# Reviewing a minibinder against a C-type lysozyme inhibitor domain

An arginine near the end of the target chain stood out at this site, a long, positively charged side chain just beyond an exposed strand. The target was a C-type lysozyme inhibitor domain-containing protein from Enterobacterales, possibly a single domain of it, and the binder had 92 residues.

Target sequence: MRLWGGLVALLMLSPVQAQALSTFTLQCAGRSVMQVSLMGGGMITMAWSGQFYVGHEGGQRHLASGDAVRWFQLQNGDELWRDKARGRDFIAYAGSGRLTPCQAGAEQELKVQPLPRVPG

Starting binder sequence: MARKLILVFLKDDVTEEEIEAAVAALQSRPPGEDRSLDDIIELVTGKRVSFYAAPLNESPEAFRAAGGDPEPRPPDKTYQIGDELVFIYKKR

Here is the predicted structure of the unmutated complex.
């Protein structure tokens, strides 16, 4: 061992290994295209036409089929339901009571540059 | 793992050197102090900025919506400074 991939491993290791950060577009009926970022620690951001909301991943949810999905709740009351295993994304708009299918674009890695804190 | 998100919205065109100065100011800042982030960054760069800071791992009700400036695009630069994740958005 060592590293990585490694390690790389020499391990001048970045702390980001447990939390992949990614971003993708999301097109959902009734809303302009969004940019979604998954930020680590369960945090999510969603931005569209003049709007920007943050949210957080909650406990796992299940679709009516029984399929397990990741679930995110946003500050505006929207929910993102992600079934990445089957390539399905849904949004529940605040107050709607239903899941609206969305089309996700290709996920891109957010490259994070780690920097030390400088003692003051 | 990051515990806080900081979004920096640059309102003027900036050089890479100015971004580096802003980041260095953030590297030297005590963690958790969010007041006057815009003043600190404006002092070192000479450029207008707005910012948004939100703790990670809190309920969504504790977050505040960002202002009306963001467009649906990825950040131009992303840094992790200790437990703070910093997104920088250049002026469009």

All structures and outcomes here were computed, and none was measured at the bench.

That arginine, target R117, began in a salt bridge with binder E84. The binder's third strand, around residues 78 to 81, paired with the target backbone at Q113 and L115, while its third helix and neighbouring loops covered the region around target F52. Each step made one or more changes to the working design, the best binder so far, and was kept only if it improved on it.

## Step 1: E58S and T78I

With E58S and T78I, predicted affinity rose. On the third strand, I78 preserved the threonine's backbone hydrogen bond to target Q113 and its contact with V112, and also reached L110. Replacing a hydroxyl with hydrocarbon plausibly suited these nonpolar neighbours. Loop residue 58 went from grazing target H56 to grazing F52 and Y53. The binder also shifted position, and neither change can take sole credit. Both were carried forward.

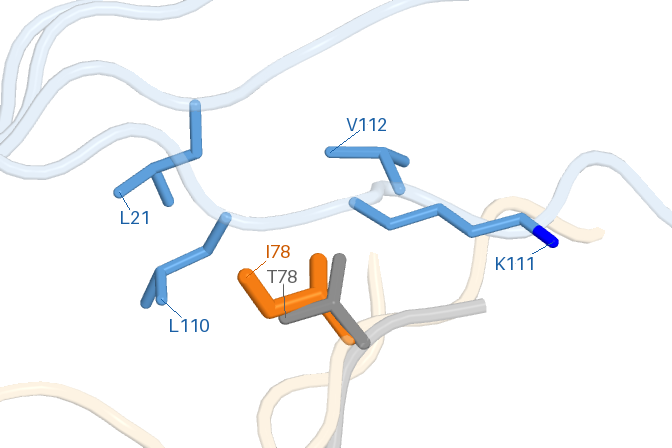
T78I beside target L21, L110, K111 and V112, with the old side chain gray, the new one orange and the target's residues blue. The close-ups each come from a single predicted structure, whose polar contacts are dashed; only those that persist from model to model count as bonds in the text.

## Step 2: E84M

E84M brought a large predicted loss. The glutamate on the binder's fourth strand had formed a salt bridge with target R117, whereas methionine only brushed it. Methionine has similar reach but no charge, so the missing ion pair was the likely cause.

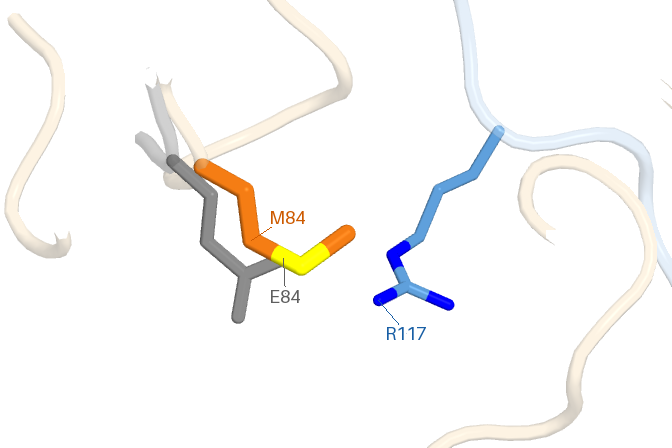
E84M next to target R117.

## Step 3: D39E

The D39E variant outperformed the working design in silico and replaced it. Neither residue, on the binder's second helix, held a lasting contact with the target, and binder F87 came away from target M39. The contacts did not explain the gain, though glutamate generally favors helices more than aspartate does.

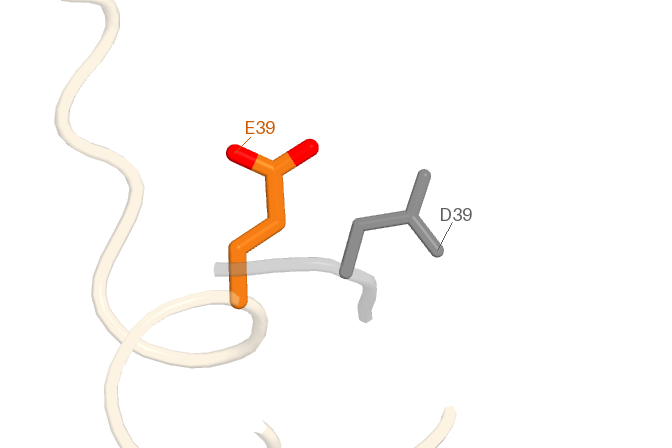
D39E, with no target residue close enough to draw.

## Step 4: I78V and Y79L

Predicted affinity fell with I78V and Y79L. Both third-strand positions kept their partners: target L21, L110 and V112 for residue 78, and Q113 and L115 for residue 79. The smaller side chains may have covered the same surface less fully. Elsewhere, binder F87 regained target M39 and binder L85 left target M43.

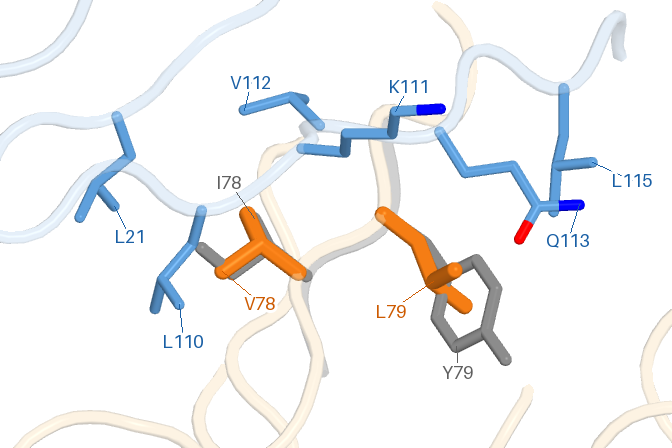
I78V and Y79L among target L21, L110, K111, V112, Q113 and L115.

## Step 5: P60M and I81L

Together, P60M and I81L made the design much less likely to bind, by the model. Loop residue 60 traded a glancing contact with target Y53 for a firmer one with Q51. On the third strand, I81 had rested against target L115 and R117, but leucine held only L115. Either that loss or a loop loosened by removing proline could have been responsible.

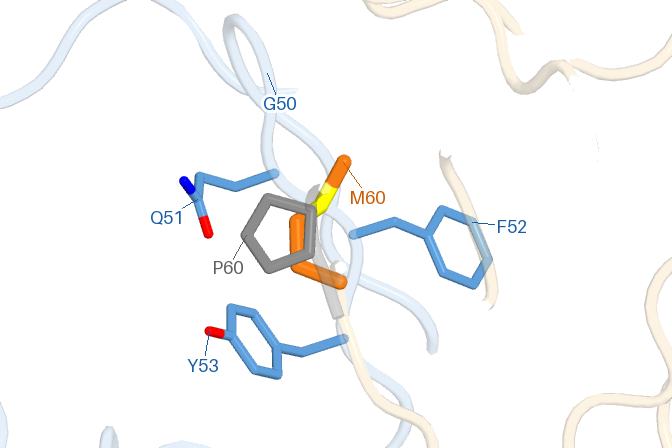
P60M near target G50, Q51, F52 and Y53.

## Step 6: P72Y

P72Y underperformed badly in silico. The loop proline had lain against target W48, while tyrosine met Q35, A47 and F52 instead. Proline both stiffens a loop and fits well against aromatic rings, and the new contacts apparently did not make up for it.

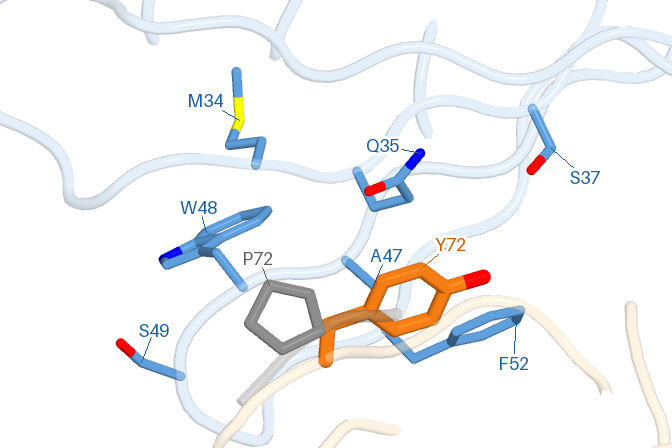
P72Y with target M34, Q35, S37, A47, W48, S49 and F52.

## Step 7: L5I and P74A

Combining L5I with P74A cut predicted affinity sharply. Residue 5, on the first strand, moved from target F52 to M43, and loop residue 74 from target Q35 to T23. Binder L85 lost both target M39 and M43. Disturbed packing on these methionines or a more flexible loop may have been the cost.

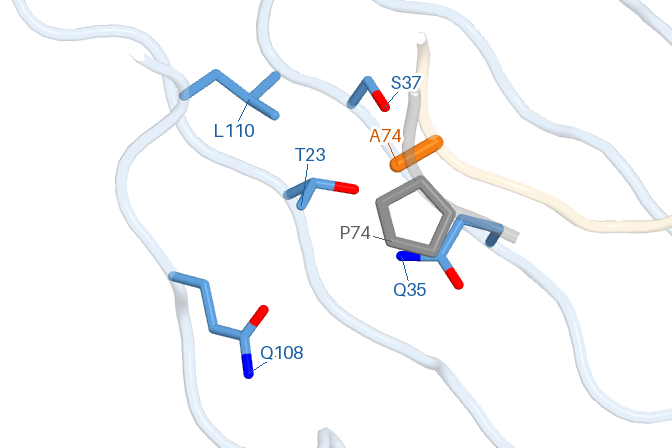
P74A near target T23, Q35, S37, Q108 and L110.

## Step 8: K4G, Q80Y and L85V

K4G, Q80Y and L85V produced a large predicted loss. On the fourth strand, L85 had nestled against target M39 and M43, but the shorter valine scarcely reached M39. Y80 kept the backbone bonds to target Q113 and L115 and added contact with V112 and P114. Residue 4, previously clear of the target, grazed M43 as a glycine, which could also have weakened the first strand. The three effects could not be separated.

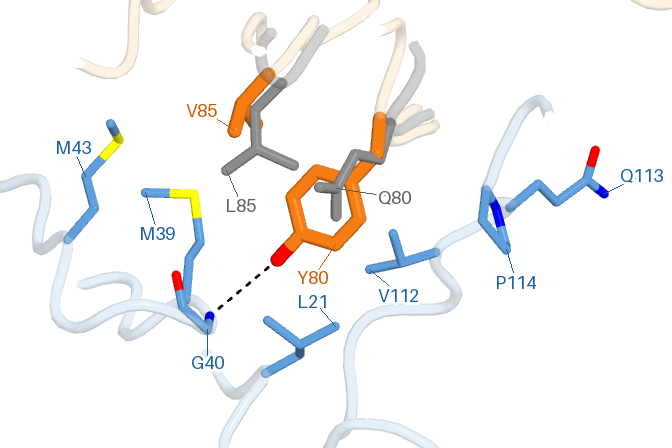
Q80Y and L85V with target L21, M39, G40, M43, V112, Q113 and P114.

## Step 9: R3S and D69N

By the model, binding became far less likely with R3S and D69N. Loop residue 3 had no steady partner in either form. Loop residue 69 went from skimming target G50 to lying against it and hydrogen bonding to its backbone. Each change removed a charge, but the contacts gave no clear reason for the loss.

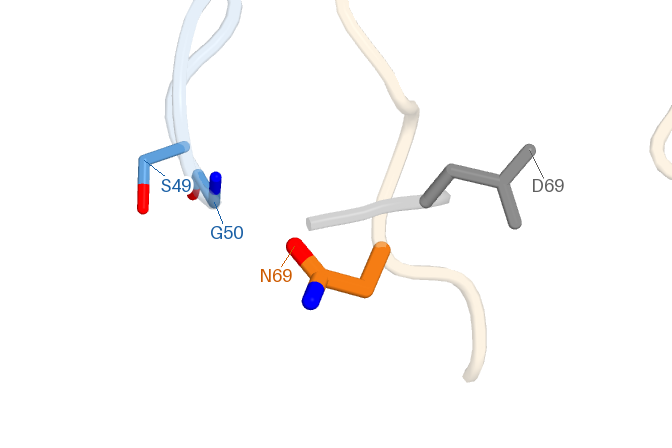
D69N beside target S49 and G50.

## Step 10: E20W

Predicted affinity dropped steeply with E20W. The glutamate on the first helix had stood clear of the target, whereas tryptophan reached its Q113. Meanwhile, binder P75 lost target L110 and binder I78 lost target L21, suggesting that the bulky ring unsettled the neighbouring hydrophobic patch.

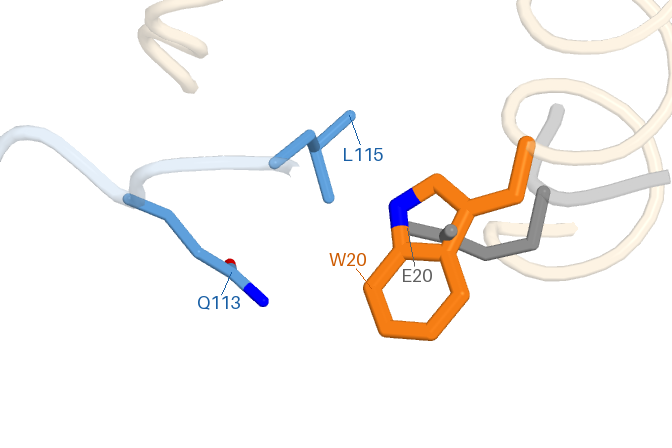
E20W near target Q113 and L115, with the old binder laid onto the new pose.

## Step 11: R29K

R29K underperformed in silico. The loop arginine had no steady contact, and lysine kept the charge while only brushing target V118, which left the result unexplained. Binder F87 again gained target M39 as binder L85 lost target M43. That exchange had accompanied many unrelated changes, so it probably said little about this one.

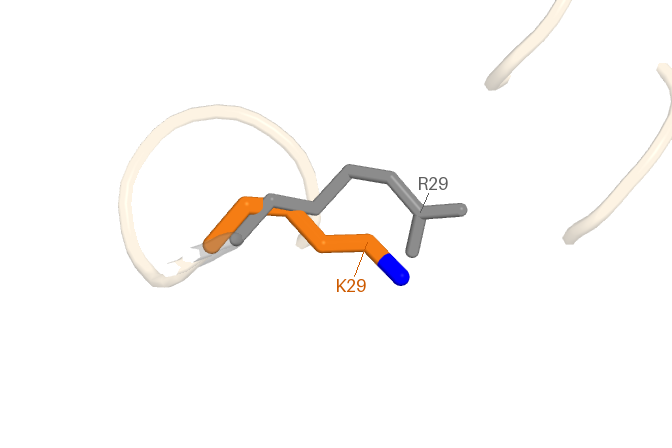
R29K, with no target residue near enough to be shown.

## Step 12: P75F

A large predicted loss followed P75F. The loop proline had sat on target L110, while phenylalanine went to M39. The binder shifted, its L5 and F63 leaving target F52 and its P72 leaving W48. The larger ring seemed unable to fit without displacing other parts of the interface.

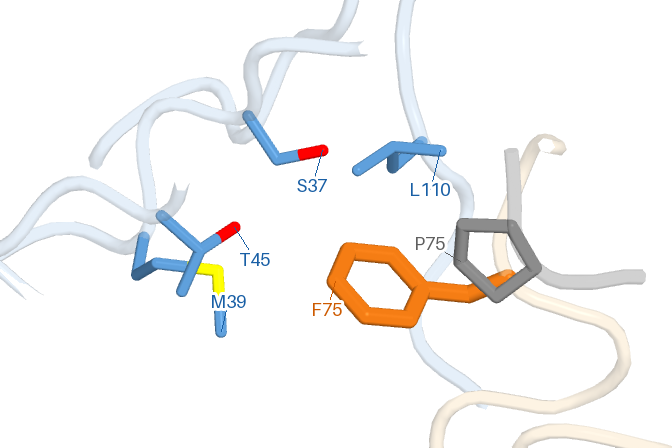
P75F with target S37, M39, T45 and L110.

## Step 13: T45I, F51V and R64K

T45I, F51V and R64K raised predicted affinity, and all three entered the working design. Binder positions 45, on the second helix, and 51, on the second strand, had no steady target contact before or after. On the third helix, R64 had grazed target Q51, and K64 lightly touched G50 through Y53. Nearby, binder A66 took up contact with target F52 as binder L5 left it, and binder G67 formed a backbone hydrogen bond with target G50. The helix may have seated better, but no change was tested alone.

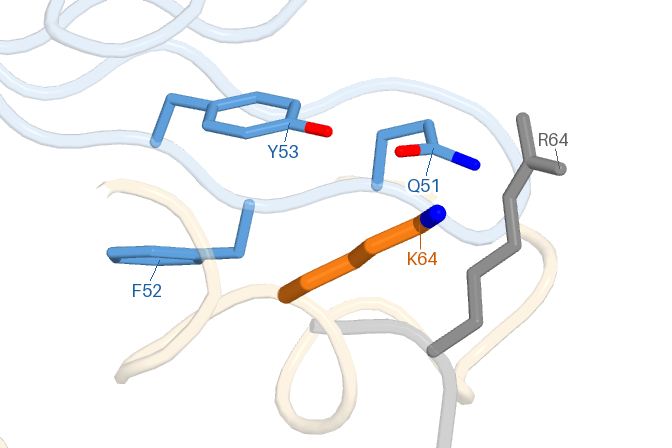
R64K near target Q51, F52 and Y53, with the old binder laid onto the new pose.

## Step 14: Q80Y

On its own, Q80Y lowered predicted affinity greatly. Tyrosine retained the glutamine's backbone bonds to target Q113 and L115 and added contact with V112. However, the binder's new A66 and G67 contacts disappeared, and binder F87 moved from target L21 to M39. Extra bulk on this strand may have disturbed the fit further away, and could have contributed in step 8 too.

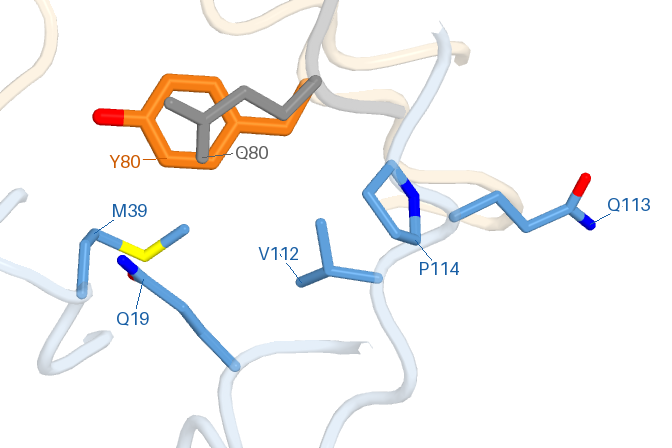
Q80Y among target Q19, M39, V112, Q113 and P114.

## Step 15: K64I and Y79L

The variant with K64I and Y79L was much less likely to bind, by the model. Isoleucine gave up the lysine's light contacts with target G50 through Y53, while L79 still met Q113 and L115. Hydrogen bonds from binder G67 to target G50 and binder L26 to target R117 were lost. Y79L had now appeared in two predicted losses, though never alone.

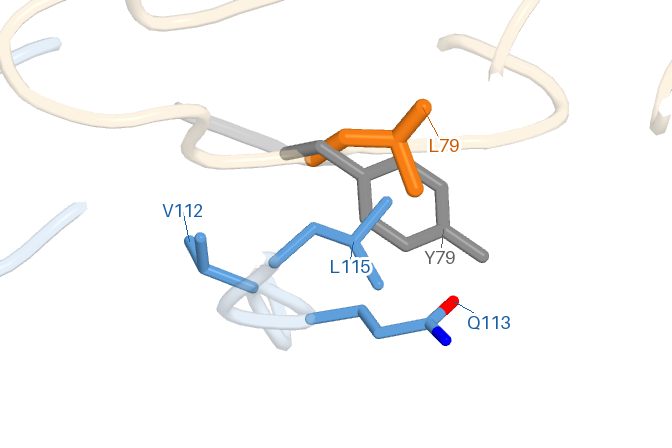
Y79L beside target V112, Q113 and L115.

## Step 16: V23L and I81T

V23L with I81T gave a large predicted loss. On the first helix, L23 pressed on target L115, which valine had only brushed. T81 kept L115 but lost R117, as leucine had in step 5. The binder moved, and its L26 and Q27 lost their hydrogen bonds to target P116, R117 and V118. Crowding at 23 or weaker support at 81 may have released this end of the target.

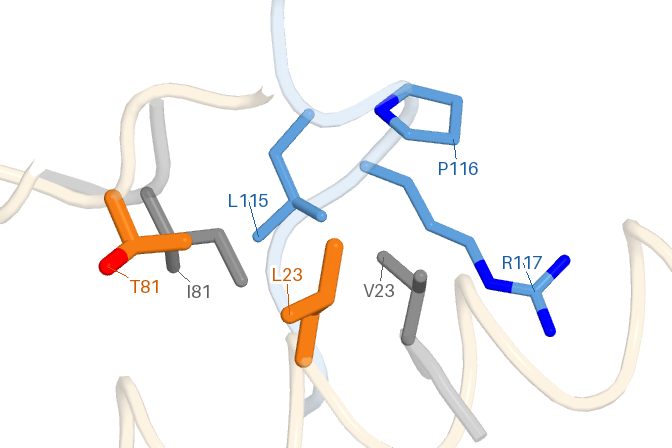
I81T and V23L with target L115, P116 and R117.

## Step 17: P60K, K64P and P72G

In silico, P60K, K64P and P72G underperformed by a wide margin. P60 had by now settled against target Y53 and Q75, but neither K60 nor P64 held any steady contact. G72 only skimmed the area around target A47 and W48, where proline had fitted closely. Removing two loop prolines while putting one into a helix probably disrupted the shape of this stretch.

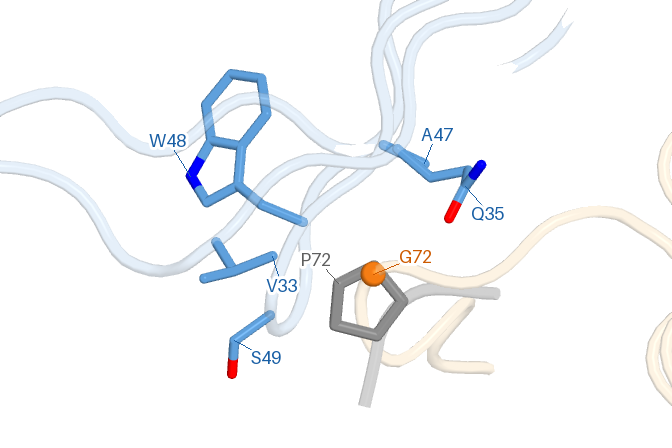
P72G near target V33, Q35, A47, W48 and S49.

## Step 18: A66M, D69N and Y79A

Predicted affinity fell a long way with A66M, D69N and Y79A. On the third helix, methionine barely met target F52, where alanine had sat closely. Residue 69 moved its faint contact from target G50 to Q51, and A79 lost most of the tyrosine's contact with target Q113 and L115. New hydrogen bonds from binder K77 and G82 to those two residues apparently did not compensate.

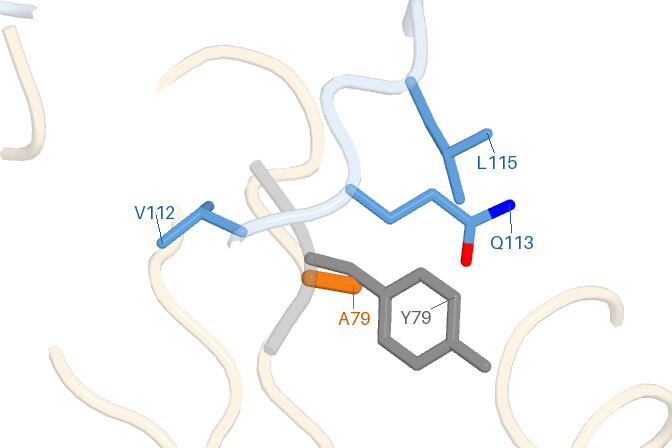
Y79A beside target V112, Q113 and L115.

## Step 19: L5N, S28G and A66G

L5N, S28G and A66G resulted in a predicted loss. L5 had only grazed target T45, F52 and V54, whereas asparagine touched M43 and hydrogen bonded to the backbone of G40. Residue 28 kept a faint contact with target V118 but lost G120, and G66 lost target F52. Both glycines fell in helices, which they may have destabilized.

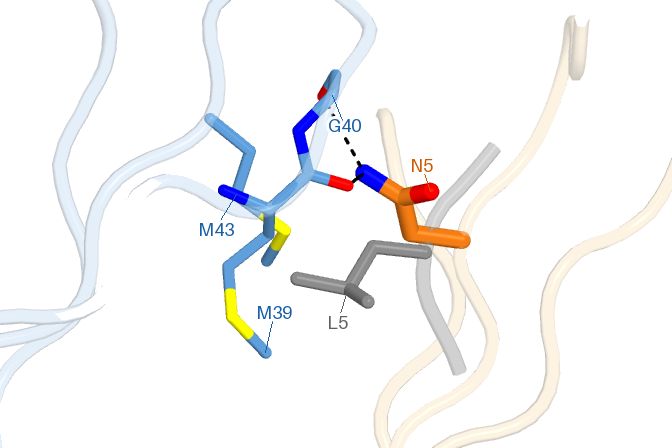
L5N near target M39, G40 and M43, with the old binder laid onto the new pose.

## The resulting design

The best design came from step 13 and carried D39E, T45I, F51V, E58S, R64K and T78I. It far outperformed the starting binder in silico, and its interface was predicted with confidence.

Final binder sequence: MARKLILVFLKDDVTEEEIEAAVAALQSRPPGEDRSLDEIIELVIGKRVSVYAAPLNSSPEAFKAAGGDPEPRPPDKIYQIGDELVFIYKKR

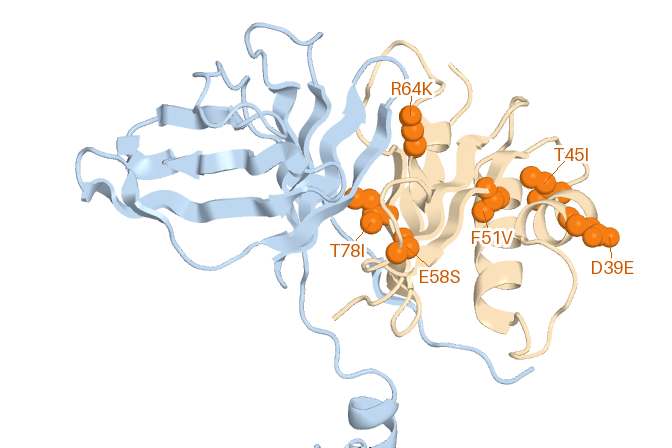
The whole final complex, with the target pale blue, the binder pale orange and the side chains that differ from the start as orange spheres.

## What this target wants from a binder

The predictions favored an acidic partner for target R117, supplied by binder E84, with I81 resting alongside and L26 and Q27 hydrogen bonding to target residues 116 to 118. They also favored a strand paired with target Q113 and L115, carrying isoleucine at 78 for target L21, L110 and V112, tyrosine at 79 and glutamine at 80. Binder L85 covered target M39 and M43. The evidence for positions 78, 79, 81 and 85 came only from combined changes.

Elsewhere, the modelled interface favored compact side chains: binder P72 on target A47 and W48, P75 on target L110 and, less certainly, P60 on target Y53 and A66 on target F52.

The predictions argued most directly against neutralizing binder E84 and against large aromatics at binder positions 20, 72, 75 and 80. Each of those rings found new contacts yet lowered predicted affinity sharply, so the model favored keeping the existing fit over adding bulk.